Designing a nanobody against a bacterial DUF507 family protein

A phenylalanine sits on a helix of our target, a bacterial DUF507 family protein, among other hydrophobic side chains and not far from a short loop. We follow a nanobody at this site through rounds of substitutions, each made on the best version so far, the working design. All structures and effects here come from computation, with nothing measured in the laboratory.

The target's sequence is: MADQNETMSSLQQQTLSQLVKDLGIDSLPEDKQNELIIKMTEILLKRIFLETMEKLGDQGREEYEKMSEGQVEPEQVAAFFKDKIRNYDEMVETIVNEFREEMLGANS

The starting nanobody, numbered sequentially along its chain, is: EVQLVESGGGLVQPGGSLRLSCAASGRTFFTNAIGWFRQAPGQEREFVALIRLSSGSTDYSDSAKGRFTISRDNAKNTVYLQMNSLKPEDTGVYFCAARLLLFYLWAYWGQGTQVTVSS

Here is the predicted structure of the unmutated complex.
């Protein structure tokens, strides 16, 4: 059970690795790559969190916060999100793709 | 990212007291709680206590209730675990950890500090 939480974190990093490659960041000095990866990670997690909270609605957010009152495994929280939000995995993928488009097509 | 450094562990007699400190540094993305876990040799890491960073509310394991108090000093960005009435069963390595908001995942961990309760 605990290994799944580490796996979820690793999958998020693997997704960012592909984005780093798509954006050409892997050609930069290592310290610059690390700085950008950290900033991108923070932006993506913030967007996923905010969209998740919006999609849950008032009752869903209340249930989510109540889960924090005890010991809860992250896989239980993930299952809760998938139960409450239709196509949650696609929502997350959409956010990542929109971020990629912003970074590649930033003309504004 | 987030760095957590524990201190204050040591050897103490049964019935004694000890105060652990967890100094947090670095950037935290939506960290919503800091907590303490412990691990005895040959056993799984177990939850001891947590404090929520926005509300200050706390939770304790059954073994910690009434004996341990978790608190926070915002000025020093430090979380404390006051342990009173210590028993040999409290012996173990105590880890500080930070919980992320999104999945309530305990994502950042310190190196641990040894607590030994023995006559």
């Amino acid at each position: 059970m605990a290994d799944q939480n580490e796996t979820m974190s690793s999958l998020q990093q693997q997704t960012l690795s592909q984005l780093v490659k798509d954006l050409g960041i892997d050609s930069l000095p290592e310290d610059k790559q690390n700085e950008l990866i950290i900033k991108m990670t923070e932006i993506l997690l913030k967007r996923i969190f905010l969209e998740t909270m919006e999609k849950l609605g008032d009752q869903g957010r209340e249930e989510y916060e109540k889960m924090s009152e005890g010991q809860v495994e992250p896989e239980q929280v993930a299952a809760f999100f998938k139960d409450k939000i239709r196509n949650y995995d696609e929502m997350v993928e959409t956010i990542v793709n929109e971020f990629r488009e912003e970074m590649l097509g930033a003309n504004s | 990212e987030v760095q957590l450094v524990e201190s204050g562990g040591g050897l103490v007699q049964p019935g004694g007291s000890l105060r652990l400190s967890c100094a947090a540094s670095g950037r935290t993305f939506f960290t919503n709680a800091i907590g303490w876990f412990r691990q005895a040799p040959g056993q799984e890491r177990e939850f001891v206590a947590l404090i929520r960073l926005s509300s200050g509310s706390t939770d304790y394991s059954d073994s910690a209730k009434g004996r341990f108090t978790i608190s926070r000093d915002n000025a020093k960005n430090t979380v404390y675990l006051q342990m009173n009435s210590l028993k040999p069963e409290d012996t173990g390595v105590y880890f500080c950890a930070a919980r992320l908001l999104l999945f309530y995942l305990w994502a950042y961990w310190g190196q641990g500090t040894q607590v030994t309760v023995s006559s």

At the outset, the binder's third recognition loop, CDR3, lays Leu101 through Leu105 across the target, with Leu102 and Phe103 meeting that phenylalanine, Phe81. CDR1 lies against target Glu42 and Lys46, and CDR2 reaches target Ser68.

We begin with F29V in CDR1 and R99I and L105A in CDR3, and computed affinity declines. The original Phe29 rests on target Glu42 and Lys46, and Leu105 on target Asn5 and Pro74, while Arg99 hardly makes contact. Shorter side chains may give up useful surface, but the variant cannot be placed reliably.

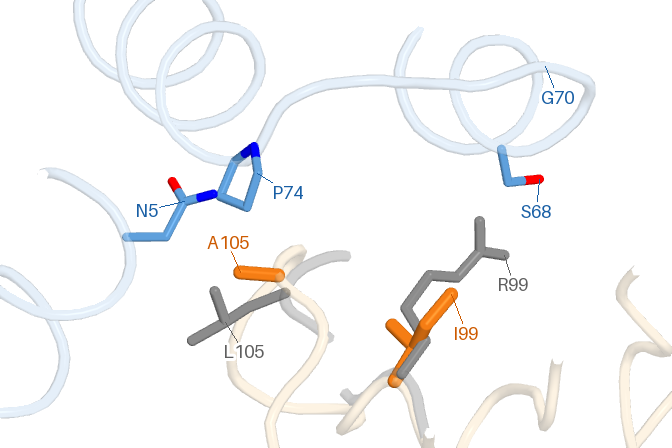
L105A and R99I, overlaid on the earlier pose near target Asn5, Ser68 and Pro74, with old side chains gray, new ones orange and target residues blue. In every panel, a dashed line is a polar contact in that particular model; the discussion ignores those that don't recur across predictions.

Next come F30S, L102P and Y104G, predicted to bind more loosely. They remove the side chains covering target Lys46, Phe49 and Val77, respectively. Proline and glycine could also reshape CDR3, although there is no trustworthy structure to check.

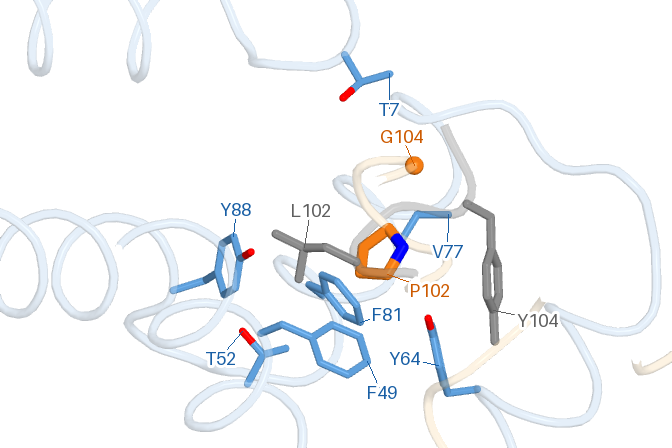
L102P and Y104G near target Phe49, Tyr64 and Phe81.

If F29Q with Y104S is tested, it is expected to fall behind the working design. Binder Tyr104 fits among target Tyr64, Met67, Ser68, Val72 and Val77. Serine probably cannot fill that largely nonpolar patch, but the new binding position is uncertain, and CDR1 loses a ring too.

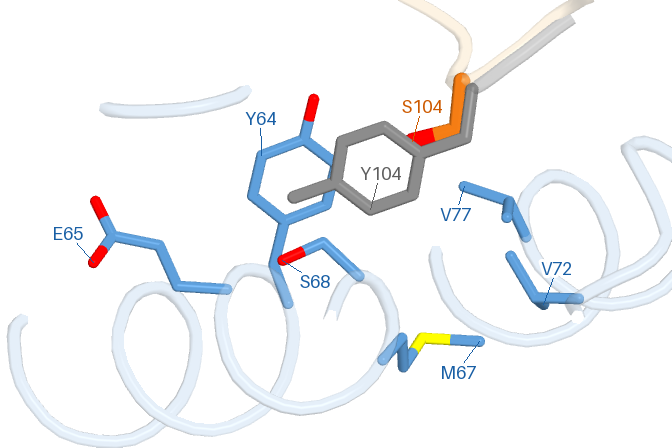
Y104S, overlaid on the earlier pose near target Tyr64, Met67 and Val77.

With R27H and Y104L, computed affinity improves greatly, and this becomes the working design. Leu104 touches the same residues as the tyrosine did, without its hydrogen bond to the backbone of target Tyr64. His27 gives up a salt bridge to target Glu42, while binder Leu50 settles onto the target loop. Leucine plausibly fits the patch better, though the two substitutions are not separated.

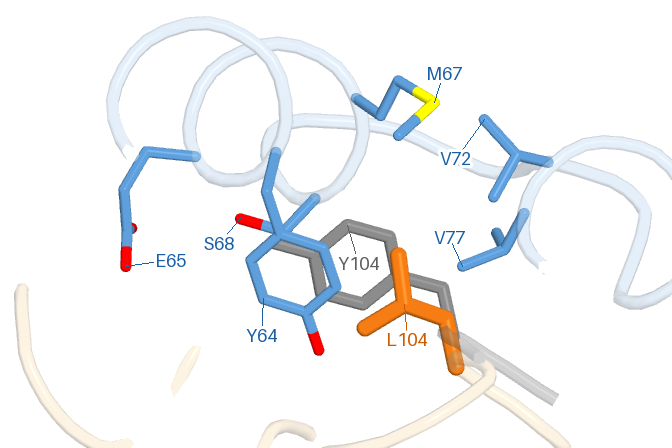
Y104L among target Tyr64, Met67, Val72 and Val77.

Now take L50K and R52K in CDR2, predicted to be far looser. Leu50 lies against target Gly70 and Gln71, and Arg52 against target Glu69. No dependable structure emerges, but burying a charge in place of leucine is a likely cost.

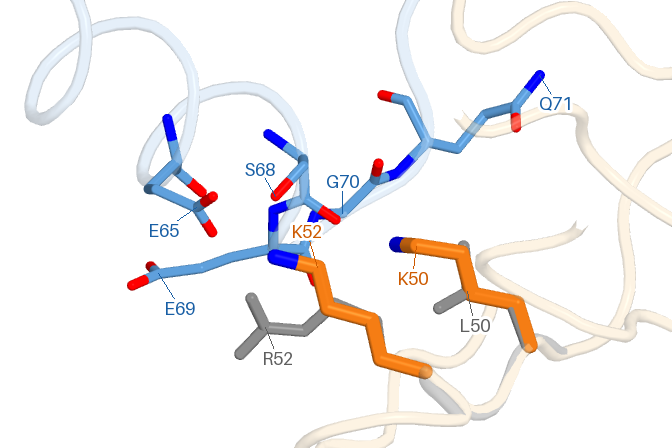
R52K and L50K, overlaid on the earlier pose near target Glu69, Gly70 and Gln71.

F30Y with L101K is expected to come out far behind. Phe30 contacts target Glu42 and Lys46, and Leu101 leans on target Phe49. Both replacements add polarity to hydrophobic side-chain positions, a possible penalty, though their new contacts are unresolved.

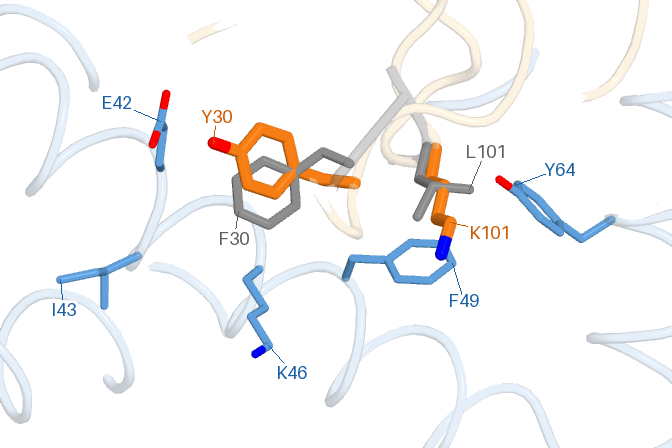
F30Y and L101K near target Glu42, Lys46 and Phe49.

For F103W and Y108M, modelled affinity drops. Trp103 keeps target Ala78 and Phe81 but loses Thr7 and Val77, and binder position 108 has no lasting contact either way. The binder's Glu1 also approaches target Glu42, which may add repulsion.

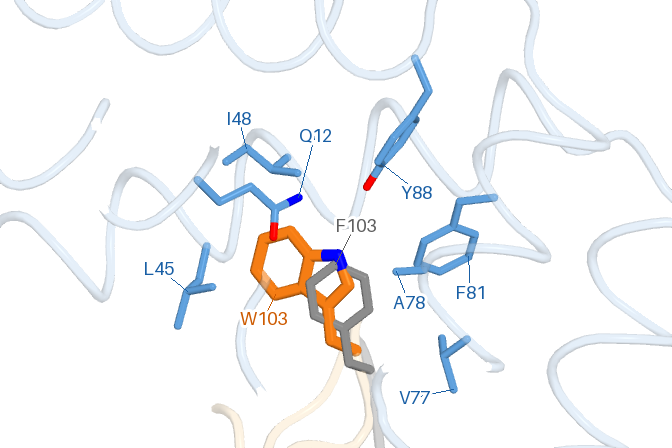
F103W near target Val77, Ala78 and Phe81.

Consider F29Y, R52A and Y108F, which are predicted to bind more tightly and are carried forward. Tyr29 leaves target Lys46, and Phe108 stays off the interface. Ala52 withdraws from target Glu69, which binder Ser57 now meets. Removing the long arginine may let CDR2 settle, but the contacts offer no clear explanation.

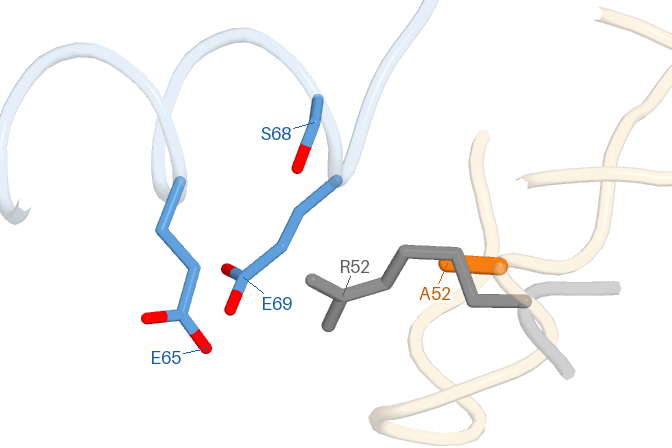
R52A near target Glu65, Ser68 and Glu69.

In a test, L50N, D59S and F103Y would be expected to trail badly. Tyr103 gains a hydrogen bond to target Tyr88, but Asn50 lets go of the target loop, and binder residues 59 and 106 lose their hydrogen bonds to target Gln71. Ser59 bonds to the backbone of target Glu69 instead, apparently too little compensation.

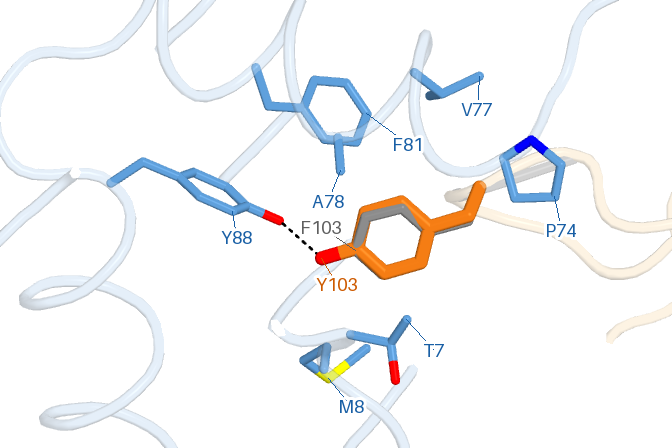
F103Y near target Met8, Phe81 and Tyr88.

With S55G, L101G and L104G, computed affinity falls sharply. Gly55 loses a marginal contact, Gly101 no longer covers target Phe49, and Gly104 only grazes its patch. Even the unchanged Phe103 leaves target Ala78 and Phe81, suggesting that the leucines help seat the whole of CDR3.

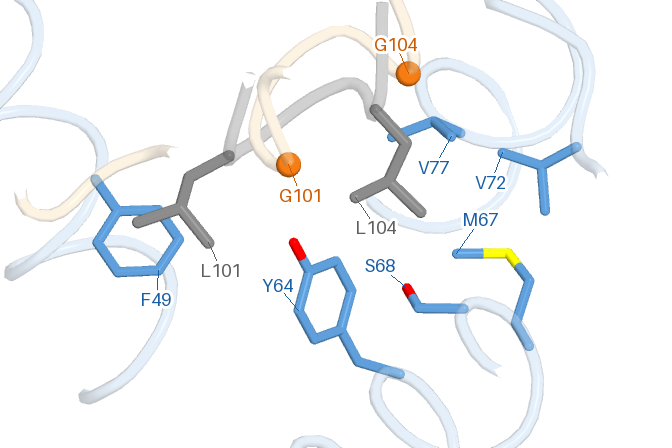
L104G and L101G near target Phe49, Tyr64 and Val77.

The prediction for L50K with T58Y is much looser binding. Thr58 only brushes target Glu69, whereas Leu50 sits on the target loop. Lysine is again a suspect, though the complex is too uncertain to say.

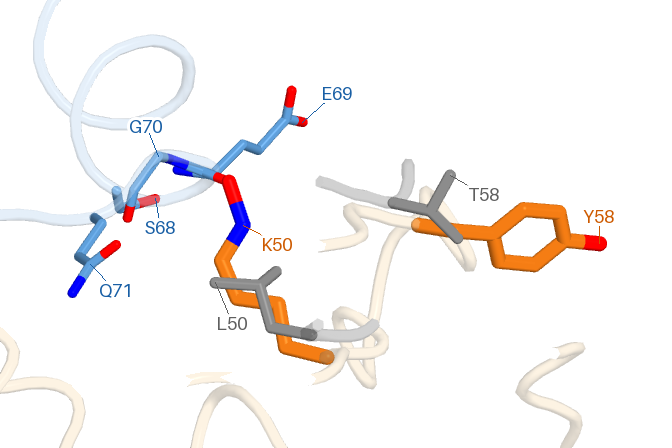
L50K and T58Y near target Glu69, Gly70 and Gln71.

S57K, F103W and L104T are expected to finish far behind. Lys57 makes a salt bridge with target Glu69, and Trp103 shifts toward target Met8 and Gln12. Meanwhile, the smaller, more polar Thr104 loses target Tyr64, Met67 and Ser68, which may outweigh the new charge pair.

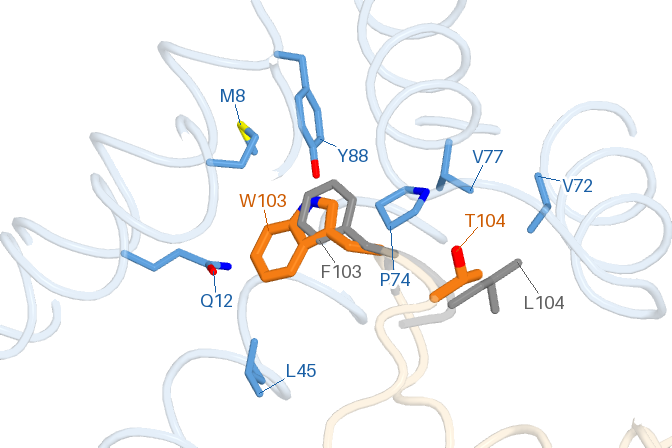
F103W and L104T near target Met8, Gln12, Val72 and Val77.

For F103L and L105I, modelled affinity is on par with the working design, which stays as it is. Leu103 still reaches target Ala78 and Phe81, and Ile105 still meets target Pro74. Similar hydrophobic coverage seems to serve without an aromatic ring.

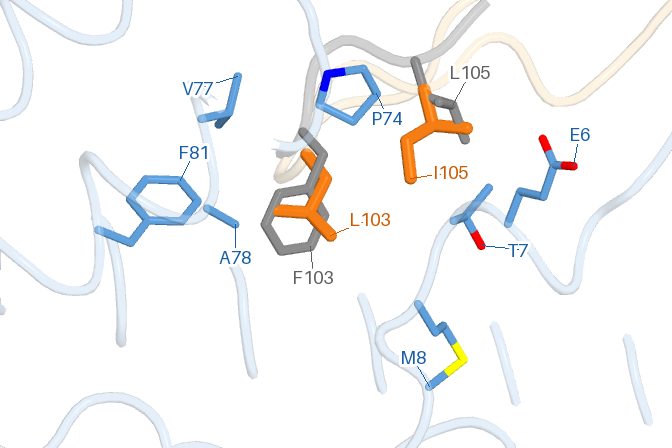
F103L and L105I near target Pro74, Ala78 and Phe81.

Then we have T58V, L101H and F103W, predicted to be indistinguishable from the working design and not kept. Val58 makes no lasting contact, and His101 retains target Phe49. Trp103 now reaches target Leu45 and Ile48 and hydrogen-bonds to Tyr88, so tryptophan can apparently be accommodated, though with no net gain.

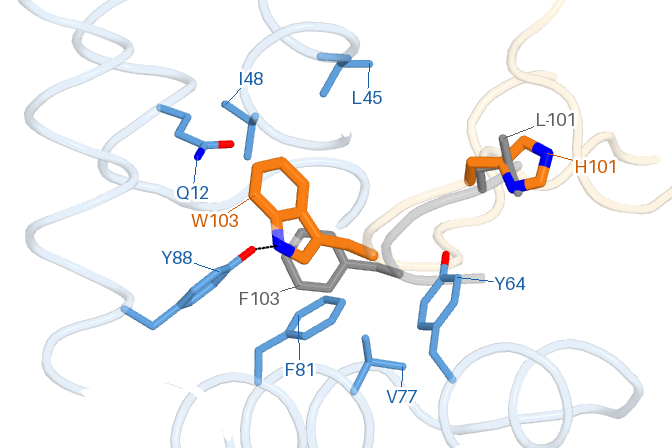
F103W and L101H near target Leu45, Ile48, Phe81 and Tyr88.

If S57A with L101I is tested, it is expected to come out ahead, and both join the working design. Ala57 stays against target Glu69, which gains a hydrogen bond from binder Ser55. Ile101 keeps target Phe49 and adds Leu45, which binder Leu102 now also touches. Either the differently branched side chain or the adjustment in CDR2 could be responsible.

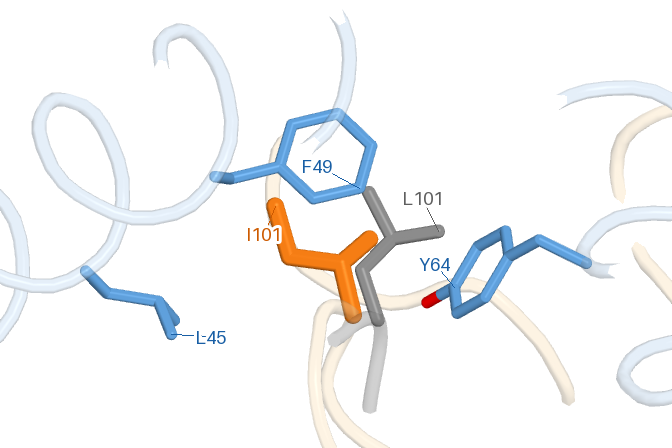
L101I near target Leu45, Phe49 and Tyr64.

With F30L and L50P, computed affinity declines steeply. Leu30 loses target Leu45 and Lys46, Pro50 loses the target loop, and hydrogen bonds to target Glu69 and Gln71 disappear. Proline may distort the strand that supports CDR2.

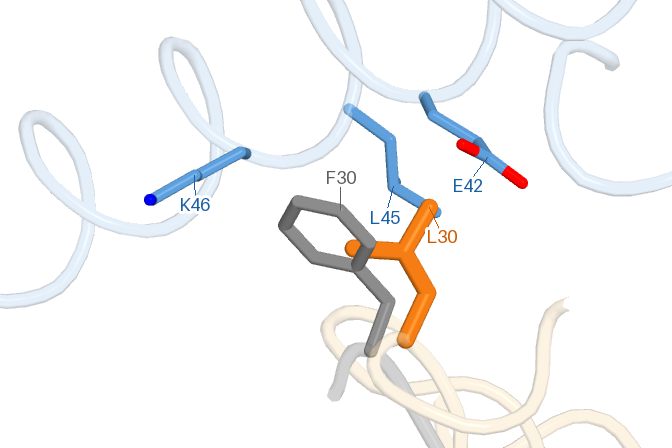
F30L near target Glu42, Leu45 and Lys46.

Turning to F30R and L104F, the prediction is looser binding. Phe104 adds target Tyr64 and Met67, which leucine no longer steadily touches. But Arg30 merely skims target Glu42, and binder residues 30, 101 and 102 all lose target Leu45. Those losses probably outweigh the larger ring's reach.

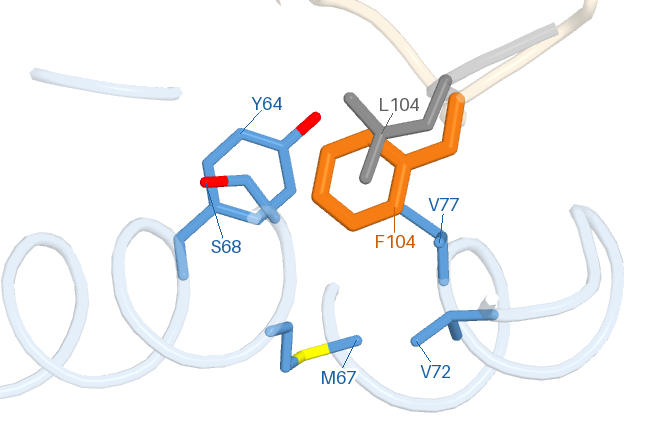
L104F among target Tyr64, Met67, Val72 and Val77.

Put to the test, N32Y with F103M would be expected to land far behind the working design. Asn32, in CDR1, makes only glancing contact with target Tyr64 and Ser68, while Phe103 rests on target Ala78, Phe81 and Tyr88. A bulky tyrosine might crowd the interface, and flexible methionine might fill the ring's place less well, but no reliable structure tells us which matters.

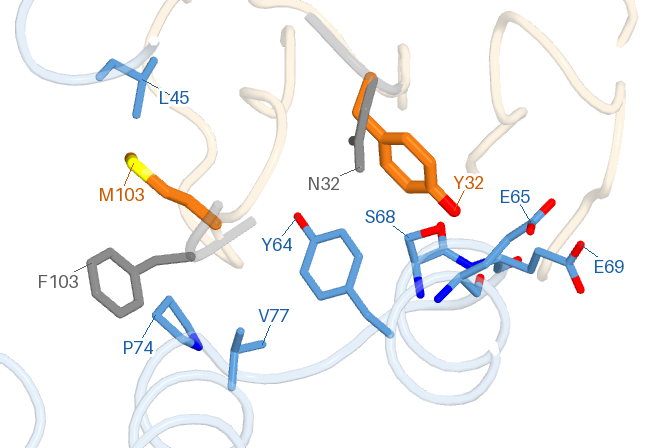
F103M and N32Y, overlaid on the earlier pose near target Tyr64, Ser68 and Val77.

For D59E with I101P, computed affinity is level with the working design, so neither is adopted. Glu59 preserves the hydrogen bond to the backbone of target Gln71. Pro101 keeps target Phe49 and trades Leu45 for a backbone hydrogen bond to target Tyr64, perhaps an even exchange.

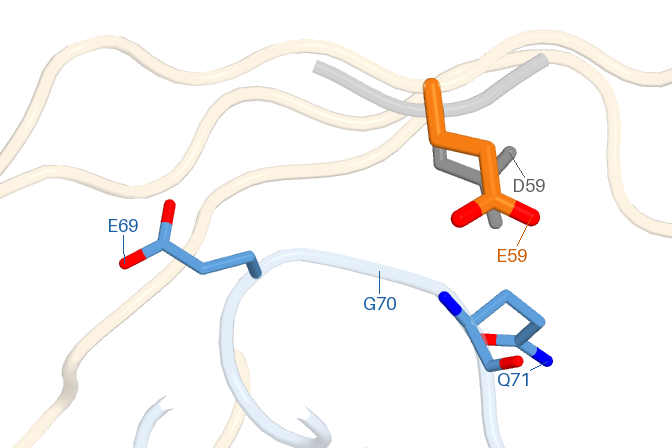
D59E near target Glu69, Gly70 and Gln71.

The best design overall carries R27H, F29Y, R52A, S57A, L101I, Y104L and Y108F. It is predicted to bind far better than the starting nanobody, and its interface is modelled with confidence.

Its sequence is: EVQLVESGGGLVQPGGSLRLSCAASGHTYFTNAIGWFRQAPGQEREFVALIALSSGATDYSDSAKGRFTISRDNAKNTVYLQMNSLKPEDTGVYFCAARLILFLLWAFWGQGTQVTVSS

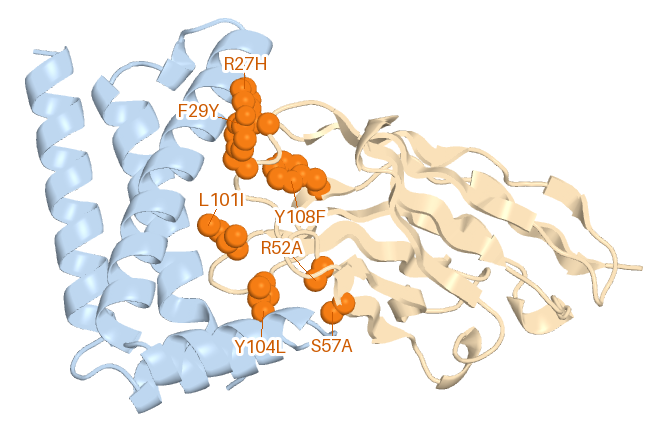
The whole final complex, with the target pale blue, the binder pale orange and the side chains that differ from the start as orange spheres.

So what does this target want? The predictions favor a hydrophobic CDR3 laid across its helices. Binder Ile101 covers target Leu45 and Phe49, Leu102 spans from those residues to target Phe81, and Phe103 meets target Ala78, Phe81 and Tyr88. Binder Leu104 sits against target Val72 and Val77, and Leu105 against target Pro74. There is some latitude, since histidine or proline at 101 and leucine at 103 appear in variants that hold level, while tryptophan at 103 does so in only one setting.

Around that core, the predictions favor binder Phe30 against target Glu42, Leu45 and Lys46, and binder Leu50 on the target loop at Gly70 and Gln71. They also favor small side chains at binder positions 52 and 57, with Ser55, Asp59, Arg99 and Trp106 supplying hydrogen bonds to the target from Ser68 to Gln71.

Because substitutions always come in groups, the cautions are inferences. Every variant that replaces binder Phe30 or Leu50 is predicted to bind less well, as is every one with glycine or lysine at 101, or glycine, serine or threonine at 104. Above all, the predictions favor keeping the hydrophobic coverage over trading it for a new salt bridge or hydrogen bond.